# Designing a minibinder for HARBI1

The target is the putative nuclease HARBI1 from Haliotis rubra.

Target sequence: MYTGSVSKIAELSKDFIQFPVGRGAVRAKEAFGNIAGFPNVVGCIDGTFIRIQRPTANEGDFVNRRGYHSLNVQMCCDANFKITSCNASWPGSVHDSRIFRTSTLCRLFENGQYTGFLLGDSGYPCRWFLLTPLLNPTNAC

Starting binder sequence: GLKGFTITLRVSLYKDGGVVKADATLTIERDGDHSEEKSKELEIQVYIAVIKALLSNPAYRPVAENLYEKLEKIIEQ

Folding the sequences together gives this model.
């Protein structure tokens, strides 16, 4: 039986979680420039673990690298700590890199619908729109 | 990770008339003690993200529904 909850949460998400485009992208880039000193950055991306109780099935799928049961939620935030994108489909054992590579967010950057750069940690894949810190330059993009 | 906040979900499961129900509390803590100010929009966004994550797995549907009820109250404030 479908409930109204799925439809209602999708509608709320559309109202409250919006990735910046057009003038919004310009404003996002300016905010990052003013705070972080990076030109043309539109957001930061990271995976966020939500700790959960031990699931009844497929327990190992949910154990993250820190040793607790979780869901891994990919989030993108702007310079004001507002969430601009959310991909919430993955158990905690799944690495951020895999979640990103298969995400709609990644596809929209690749096809040019979203512009600018994302900041991510070194666990993210090399993409022309995704900046990661260089600790040792053996595999830099 | 994303600098500046931690999301904690605490869940108590119980049965009411044979139906599994949840009482869930979602806590958002910013960078130590900064979260006290104007965070209603962020709180709404975090609830939405967590609810979506929980709905991806049917086992967590009661938790998602409880959080959704709380989200509605937050929006009405």
């Amino acid at each position: 039986m479908y409930t109204g909850s799925v439809s209602k949460i999708a509608e709320l998400s559309k109202d409250f979680i919006q990735f910046p485009v057009g003038r919004g992208a310009v404003r996002a880039k300016e905010a990052f420039g003013n705070i972080a000193g990076f030109p043309n950055v539109v957001g930061c991306i990271d995976g966020t673990f939500i700790r959960i109780q031990r699931p009844t099935a497929n327990e190992g799928d949910f154990v993250n690298r820190r040793g607790y049961h979780s869901l891994n939620v990919q989030m993108c935030c702007d310079a004001n700590f507002k969430i601009t994108s959310c991909n919430a489909s993955w158990p905690g054992s799944v690495h951020d890199s895999r979640i990103f590579r298969t995400s709609t967010l990644c596809r929209l950057f690749e096809n040019g619908q979203y512009t600018g750069f994302l900041l991510g940690d070194s666990g993210y894949p090399c993409r022309w729109f995704l900046l990661t810190p260089l600790l040792n330059p053996t595999n830099a993009c | 990770g994303l600098k500046g906040f931690t999301i904690t979900l605490r869940v108590s499961l119980y049965k009411d008339g044979g139906v599994v129900k949840a009482d869930a509390t979602l806590t958002i803590e910013r960078d130590g003690d900064h979260s006290e100010e104007k965070s209603k929009e962020l709180e709404i966004q975090v609830y939405i993200a967590v609810i979506k994550a929980l709905l991806s797995n049917p086992a967590y549907r009661p938790v998602a529904e409880n959080l959704y009820e709380k989200l509605e109250k937050i929006i009405e404030q």

All structures and outcomes here are a model's predictions, not measurements, and real binding may differ.

1. What happens when the binder takes A53L in its first helix and E65S in its second? The mutant ranks lower than the starting design, and both changes are dropped. Ala53 originally rests against the target's Ala88, while Glu65 only grazes the target's Ser5. Leucine may be too bulky for the alanine's place, but the model cannot dock the mutant reliably, and neither change is tested alone.

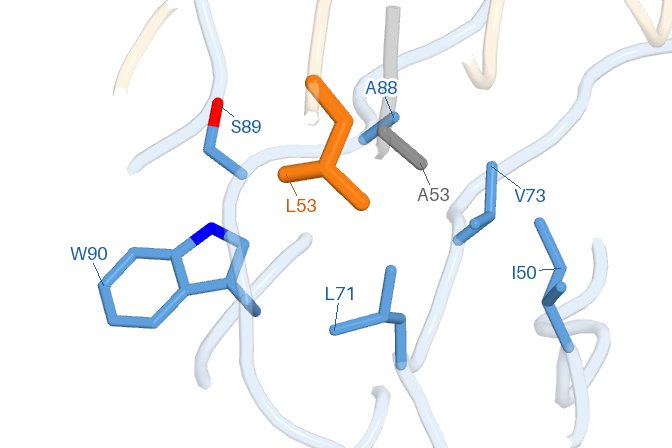
A53L near the target's Ala88, Ser89 and Trp90, with the old side chain in gray, the new one in orange and target residues in blue. The close-ups each come from a single predicted structure, whose polar contacts are dashed; a bond that most other predictions lack is treated as absent in the text.

2. How does V11P, in a binder loop, compare with the start? It ranks far higher and becomes the best design so far. Valine makes a backbone hydrogen bond to the target's Gln53, whereas proline lies against that residue, and the binder's Gln45 now also reaches the target's Ile17. Proline's ring restricts the backbone, so it may hold the loop in a shape that suits this surface.

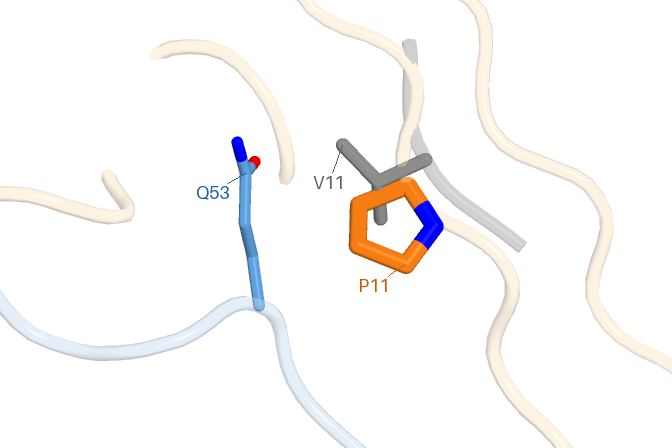
V11P beside the target's Gln53.

3. What follows from three isoleucines, P11I in that loop and L42I and V50I in the first helix? By the model, this mutant is much less likely to bind, and it is set aside. Before the changes, Pro11 meets the target's Gln53, Leu42 its Ile83 and Val50 its Ile50; afterward there is no dependable pose. Losing the rigid proline is a plausible cause, though either helix change could contribute.

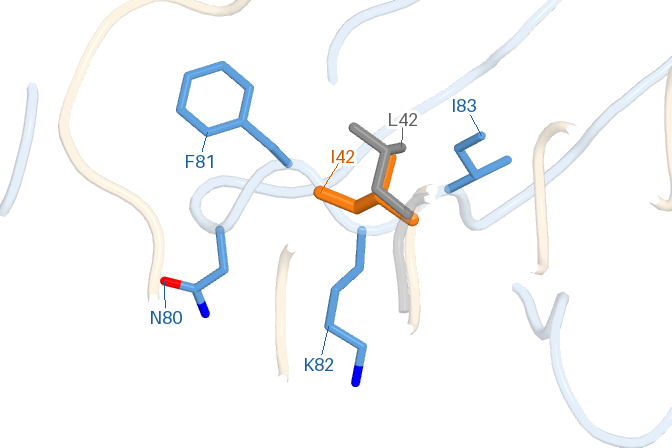
L42I near the target's Phe81, Lys82 and Ile83.

4. What does L55F do in the binder's first helix? It ranks lower than the best design so far, so leucine stays. Leu55 brushes the target's Val6 and Ile9, while the larger phenylalanine presses against the target's Ser5 and Val6. The binder's Pro11 also gains a backbone hydrogen bond to the target's Gln53. These added contacts do not explain the drop.

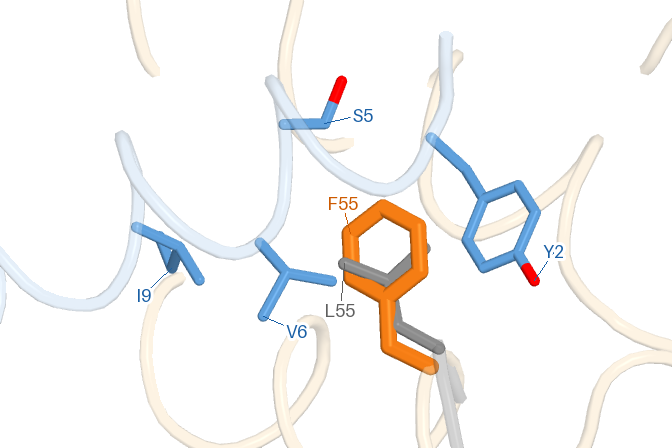
L55F beside the target's Ser5, Val6 and Ile9.

5. How does the binder fare with L13R in its second strand and N57F in the loop after its first helix? The model finds it more likely to bind, and both changes are carried forward. Asn57 hardly reaches the target's Phe62, but phenylalanine settles among the target's Phe62, Leu71, Ser89, Trp90 and Pro91, a largely hydrophobic patch suited to an aromatic ring. Next door, the binder's Ser56 gains a hydrogen bond to the target's Ala88 backbone and touches its Ser89, though the binder's Ala49 leaves the target's Cys86. Arg13 gives up leucine's contact with the target's Gln53. The ring is the likelier source of the gain, although this pair cannot prove it.

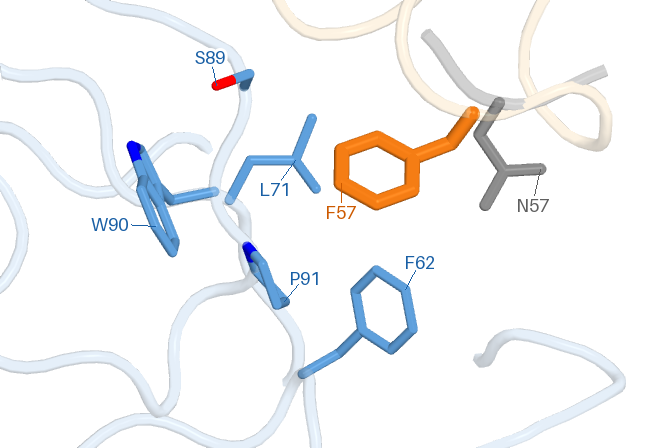
N57F with the target's Phe62, Leu71, Ser89, Trp90 and Pro91.

6. Where does a mutant with E43D and L55F in the first helix and R61Y in the second rank? It falls far below the best design so far and is discarded. Beforehand, Glu43 has no lasting contact with the target, Leu55 touches the target's Val6, and Arg61 lies against its Tyr2. The mutant's placement is too uncertain to show new contacts. L55F has already cost something alone, but the blame here cannot be divided.

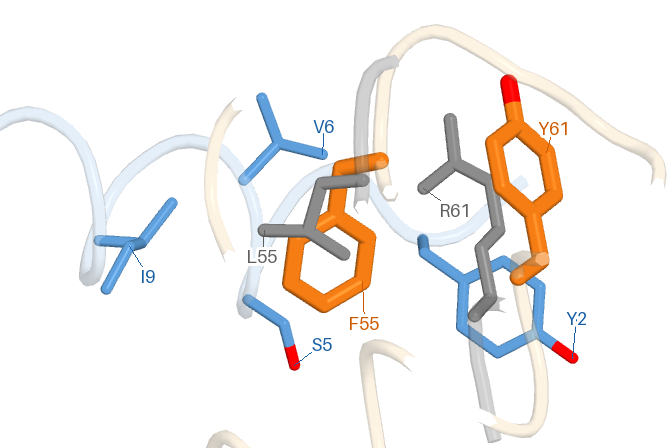
L55F and R61Y near the target's Tyr2, Ser5, Val6 and Ile9.

7. What if L55F is paired with H34M, in a binder loop? The ranking is about the same, and the best design so far stands. Methionine reaches the target's Phe81, where histidine has no regular partner. Phe55 covers the target's Ser5, Val6 and Ile9, against Val6 alone for leucine, and the binder's Glu65 gains a hydrogen bond to that Ser5. A useful methionine may be offsetting an unhelpful phenylalanine, but that is an inference.

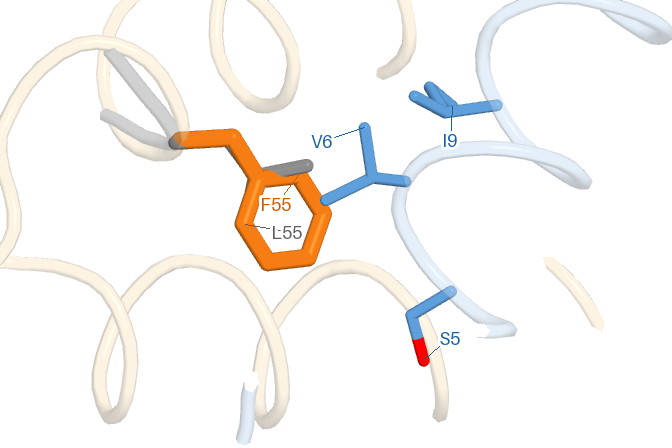
L55F with the target's Ser5, Val6 and Ile9.

8. What is the effect of Q45R, in the binder's first helix? The model rates it far less likely to bind, so glutamine is kept. Gln45 hydrogen-bonds to the target backbone at both Phe16 and Ile83. Arginine keeps only the Phe16 bond, loses contact with the target's Ile17, and brings a positive charge close to the target's Lys82. Farther off, the binder's Ser56 loses its hydrogen bond. The site appears to suit a neutral amide, which can both donate and accept hydrogen bonds.

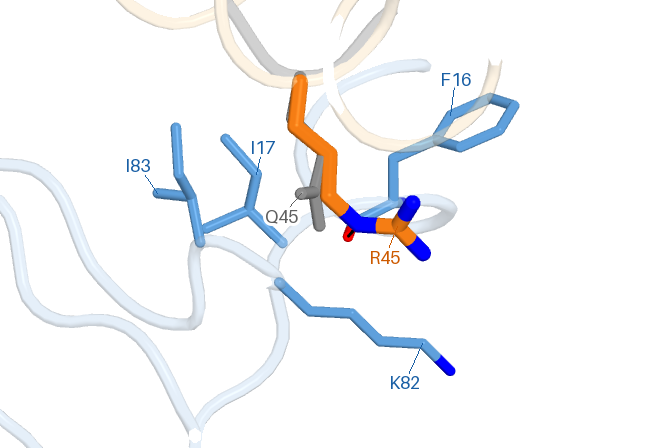
Q45R among the target's Phe16, Ile17, Lys82 and Ile83.

9. How do E41D in the first helix and F57H in the following loop perform together? The mutant ranks lower, and neither change is retained. Aspartate preserves Glu41's salt bridge to the target's Lys82, but the shorter side chain no longer lies along that lysine. Histidine still meets the target's Phe62 and Leu71 while letting go of Ser89, Trp90 and Pro91. A smaller, more polar ring probably fills the patch less well, though both changes shed contacts.

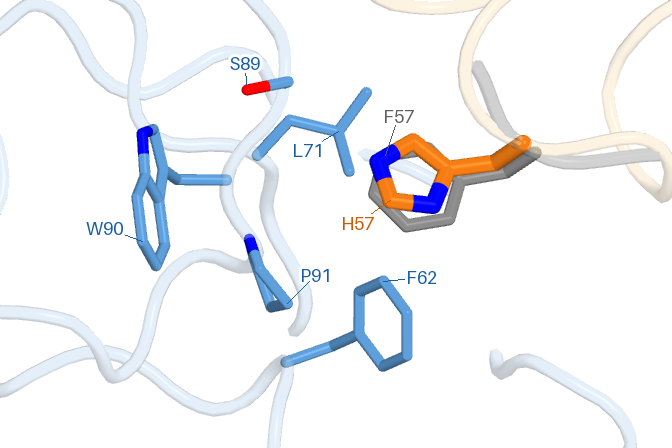
F57H near the target's Phe62, Leu71, Ser89, Trp90 and Pro91.

10. What does E43D do on its own? It ranks far lower, and glutamate remains. The binder's Glu43 has no persistent contact with the target, yet shortening it by one carbon leaves the model unable to settle on a pose. Contacts cannot account for this; aspartate is less favorable in helices and may disturb the binder's fold. This change could be enough to explain the sixth mutant's fall.

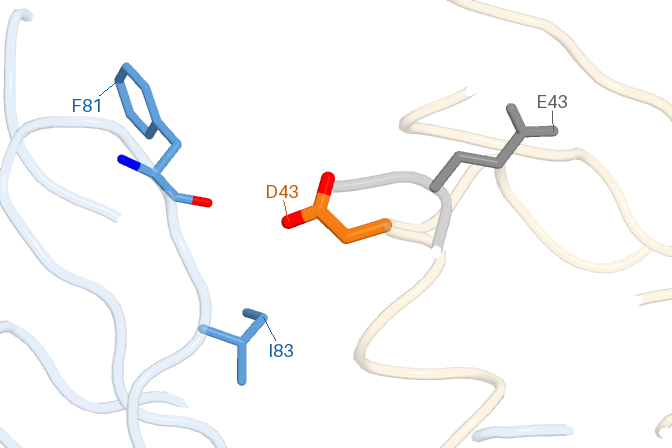
E43D with the target's Phe81 and Ile83.

11. How does R30L, in the binder's third strand, turn out? By the model it is less likely to bind, so arginine stays. Arg30 lies against the target's Phe81, and leucine holds no consistent contact. The binder's Phe5 picks up the target's Thr48 and Met75, evidently without making up the difference. Arginine's length, and perhaps its charge, may suit that aromatic ring.

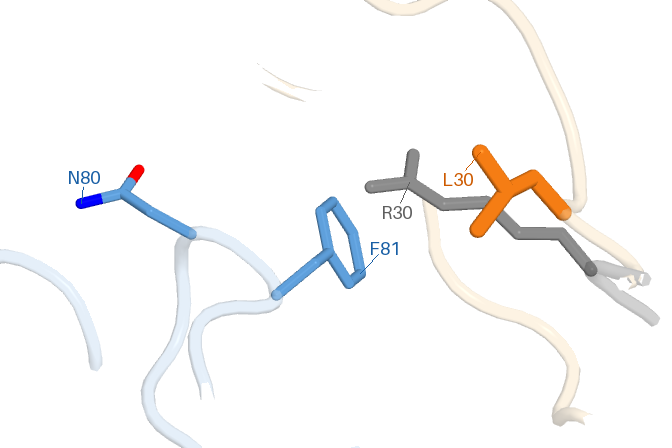
R30L near the target's Asn80 and Phe81.

12. What comes of changing two binder neighbors at the end of the first helix, S56K and F57N? The ranking drops sharply, and both are rejected. Lysine loses serine's hydrogen bond to the target's Ala88 backbone and only skims Ala88 and Ser89. Asparagine trades phenylalanine's whole patch for a faint touch on the target's Phe62. The binder shifts, and its Tyr60 leaves the target's Pro55, suggesting that this pair helps fix the pose.

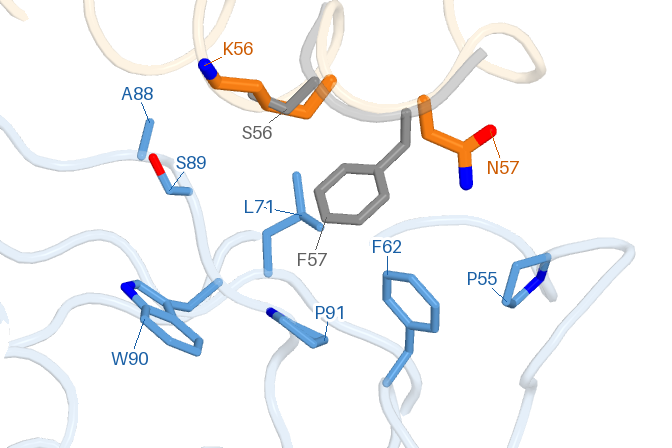
S56K and F57N near the target's Phe62, Leu71, Ala88, Ser89 and Trp90.

13. And if F57N comes with L2I, near the binder's N terminus, and R30M? This mutant ranks lower than the best design so far and is not kept. Residue 2 moves from the target's Met75 and Cys77 to its Phe32, Cys44 and Leu119. Met30 loses arginine's contact with the target's Phe81, which the binder's His34 now touches. Asn57 again leaves the hydrophobic patch nearly empty, and the binder's Ser56 loses its hydrogen bond. These losses echo earlier mutants, but the effect of L2I cannot be separated out.

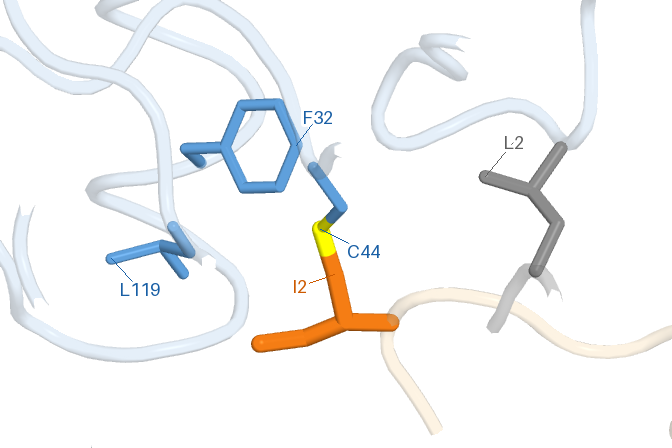
L2I with the target's Phe32, Cys44 and Leu119, the old binder overlaid on the new pose.

14. What results from Q45Y and I48Y in the first helix plus Y68F in the second? The mutant is far less likely to bind, by the model, and is abandoned with no trustworthy pose. Before the changes, Gln45 supplies two hydrogen bonds to the target backbone, Ile48 nestles among the target's Ile9, Leu12, Ser13, Phe16 and Ile17, and Tyr68 rests on its Lys8, Ile9 and Leu12. Two bulky tyrosines may crowd this close-fitting region, though no change is isolated.

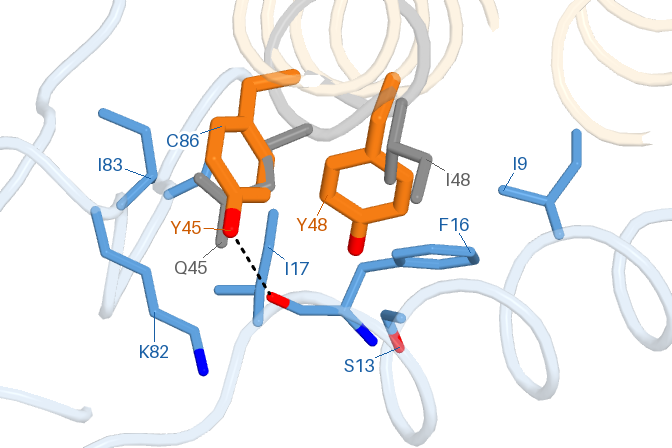
Q45Y and I48Y near the target's Ile9, Ser13, Phe16, Ile17 and Ile83.

15. How does the binder do with the loop changes D31A and H34M, together with R61Y? It ranks higher, and all three enter the best design so far. Residue 31 makes no sustained target contact as either aspartate or alanine. Met34 again reaches the target's Phe81, a good partner for a flexible hydrophobic chain, and Tyr61 replaces arginine against the target's Tyr2, pairing two aromatic residues. The binder's Leu2 also gains the target's Cys44. The credit belongs to the combination.

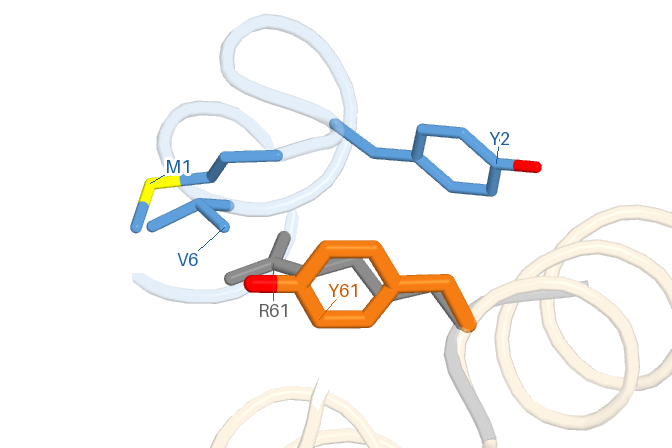
R61Y beside the target's Met1, Tyr2 and Val6.

16. What does F57M do in the loop after the first helix? It ranks far lower, so phenylalanine is retained. Methionine keeps the target's Phe62 and Leu71 and adds Ile52, but loses Ser89, Trp90 and Pro91. The binder's Lys3, Ile7 and Pro11 also lose contacts, with the target's Met75, Ile50 and Ile52 respectively. This lone change suggests that hydrophobicity is not enough, and that a broad, flat ring is needed to span the patch.

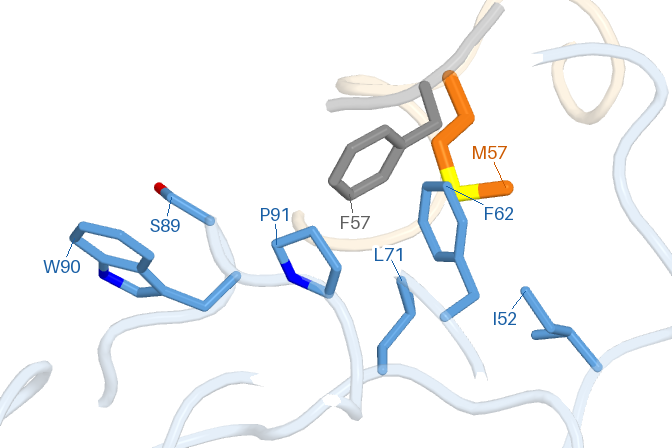
F57M among the target's Ile52, Phe62, Leu71, Ser89, Trp90 and Pro91.

The best design overall is the fifteenth mutant, which carries V11P, L13R, D31A, H34M, N57F and R61Y. It ranks far higher than the start, and the model is confident of its interface, where the binder's Arg13 now hydrogen-bonds to the target's Gln53 and the backbone of its Arg54.

Final binder sequence: GLKGFTITLRPSRYKDGGVVKADATLTIERAGDMSEEKSKELEIQVYIAVIKALLSFPAYYPVAENLYEKLEKIIEQ

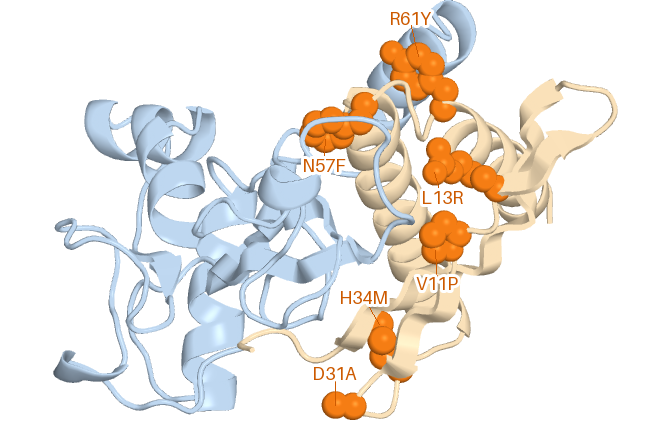
The whole final complex, with the target in pale blue, the binder in pale orange and side chains that differ from the start as orange spheres.

For this target, the predictions most clearly favor three binder residues: a rigid proline at 11 near the target's Gln53, a neutral glutamine at 45 bonding to the target backbone at Phe16 and Ile83, and a phenylalanine at 57 spanning the target's Phe62, Leu71, Trp90 and Pro91. They also favor keeping the binder's Arg30 and Glu43, the latter despite its lack of target contacts.

With support only from combined changes, the predictions favor the binder's Ile48 in the target's hydrophobic surface around Ile9 and Phe16, its small Ala53 and Ser56 by the target's Ala88, its Glu41 by the target's Lys82, its Met34 on the target's Phe81 and its Tyr61 on the target's Tyr2. They weigh against arginine at binder position 45, aspartate at 43, phenylalanine at 55, and polar or flexible substitutes for the ring at 57.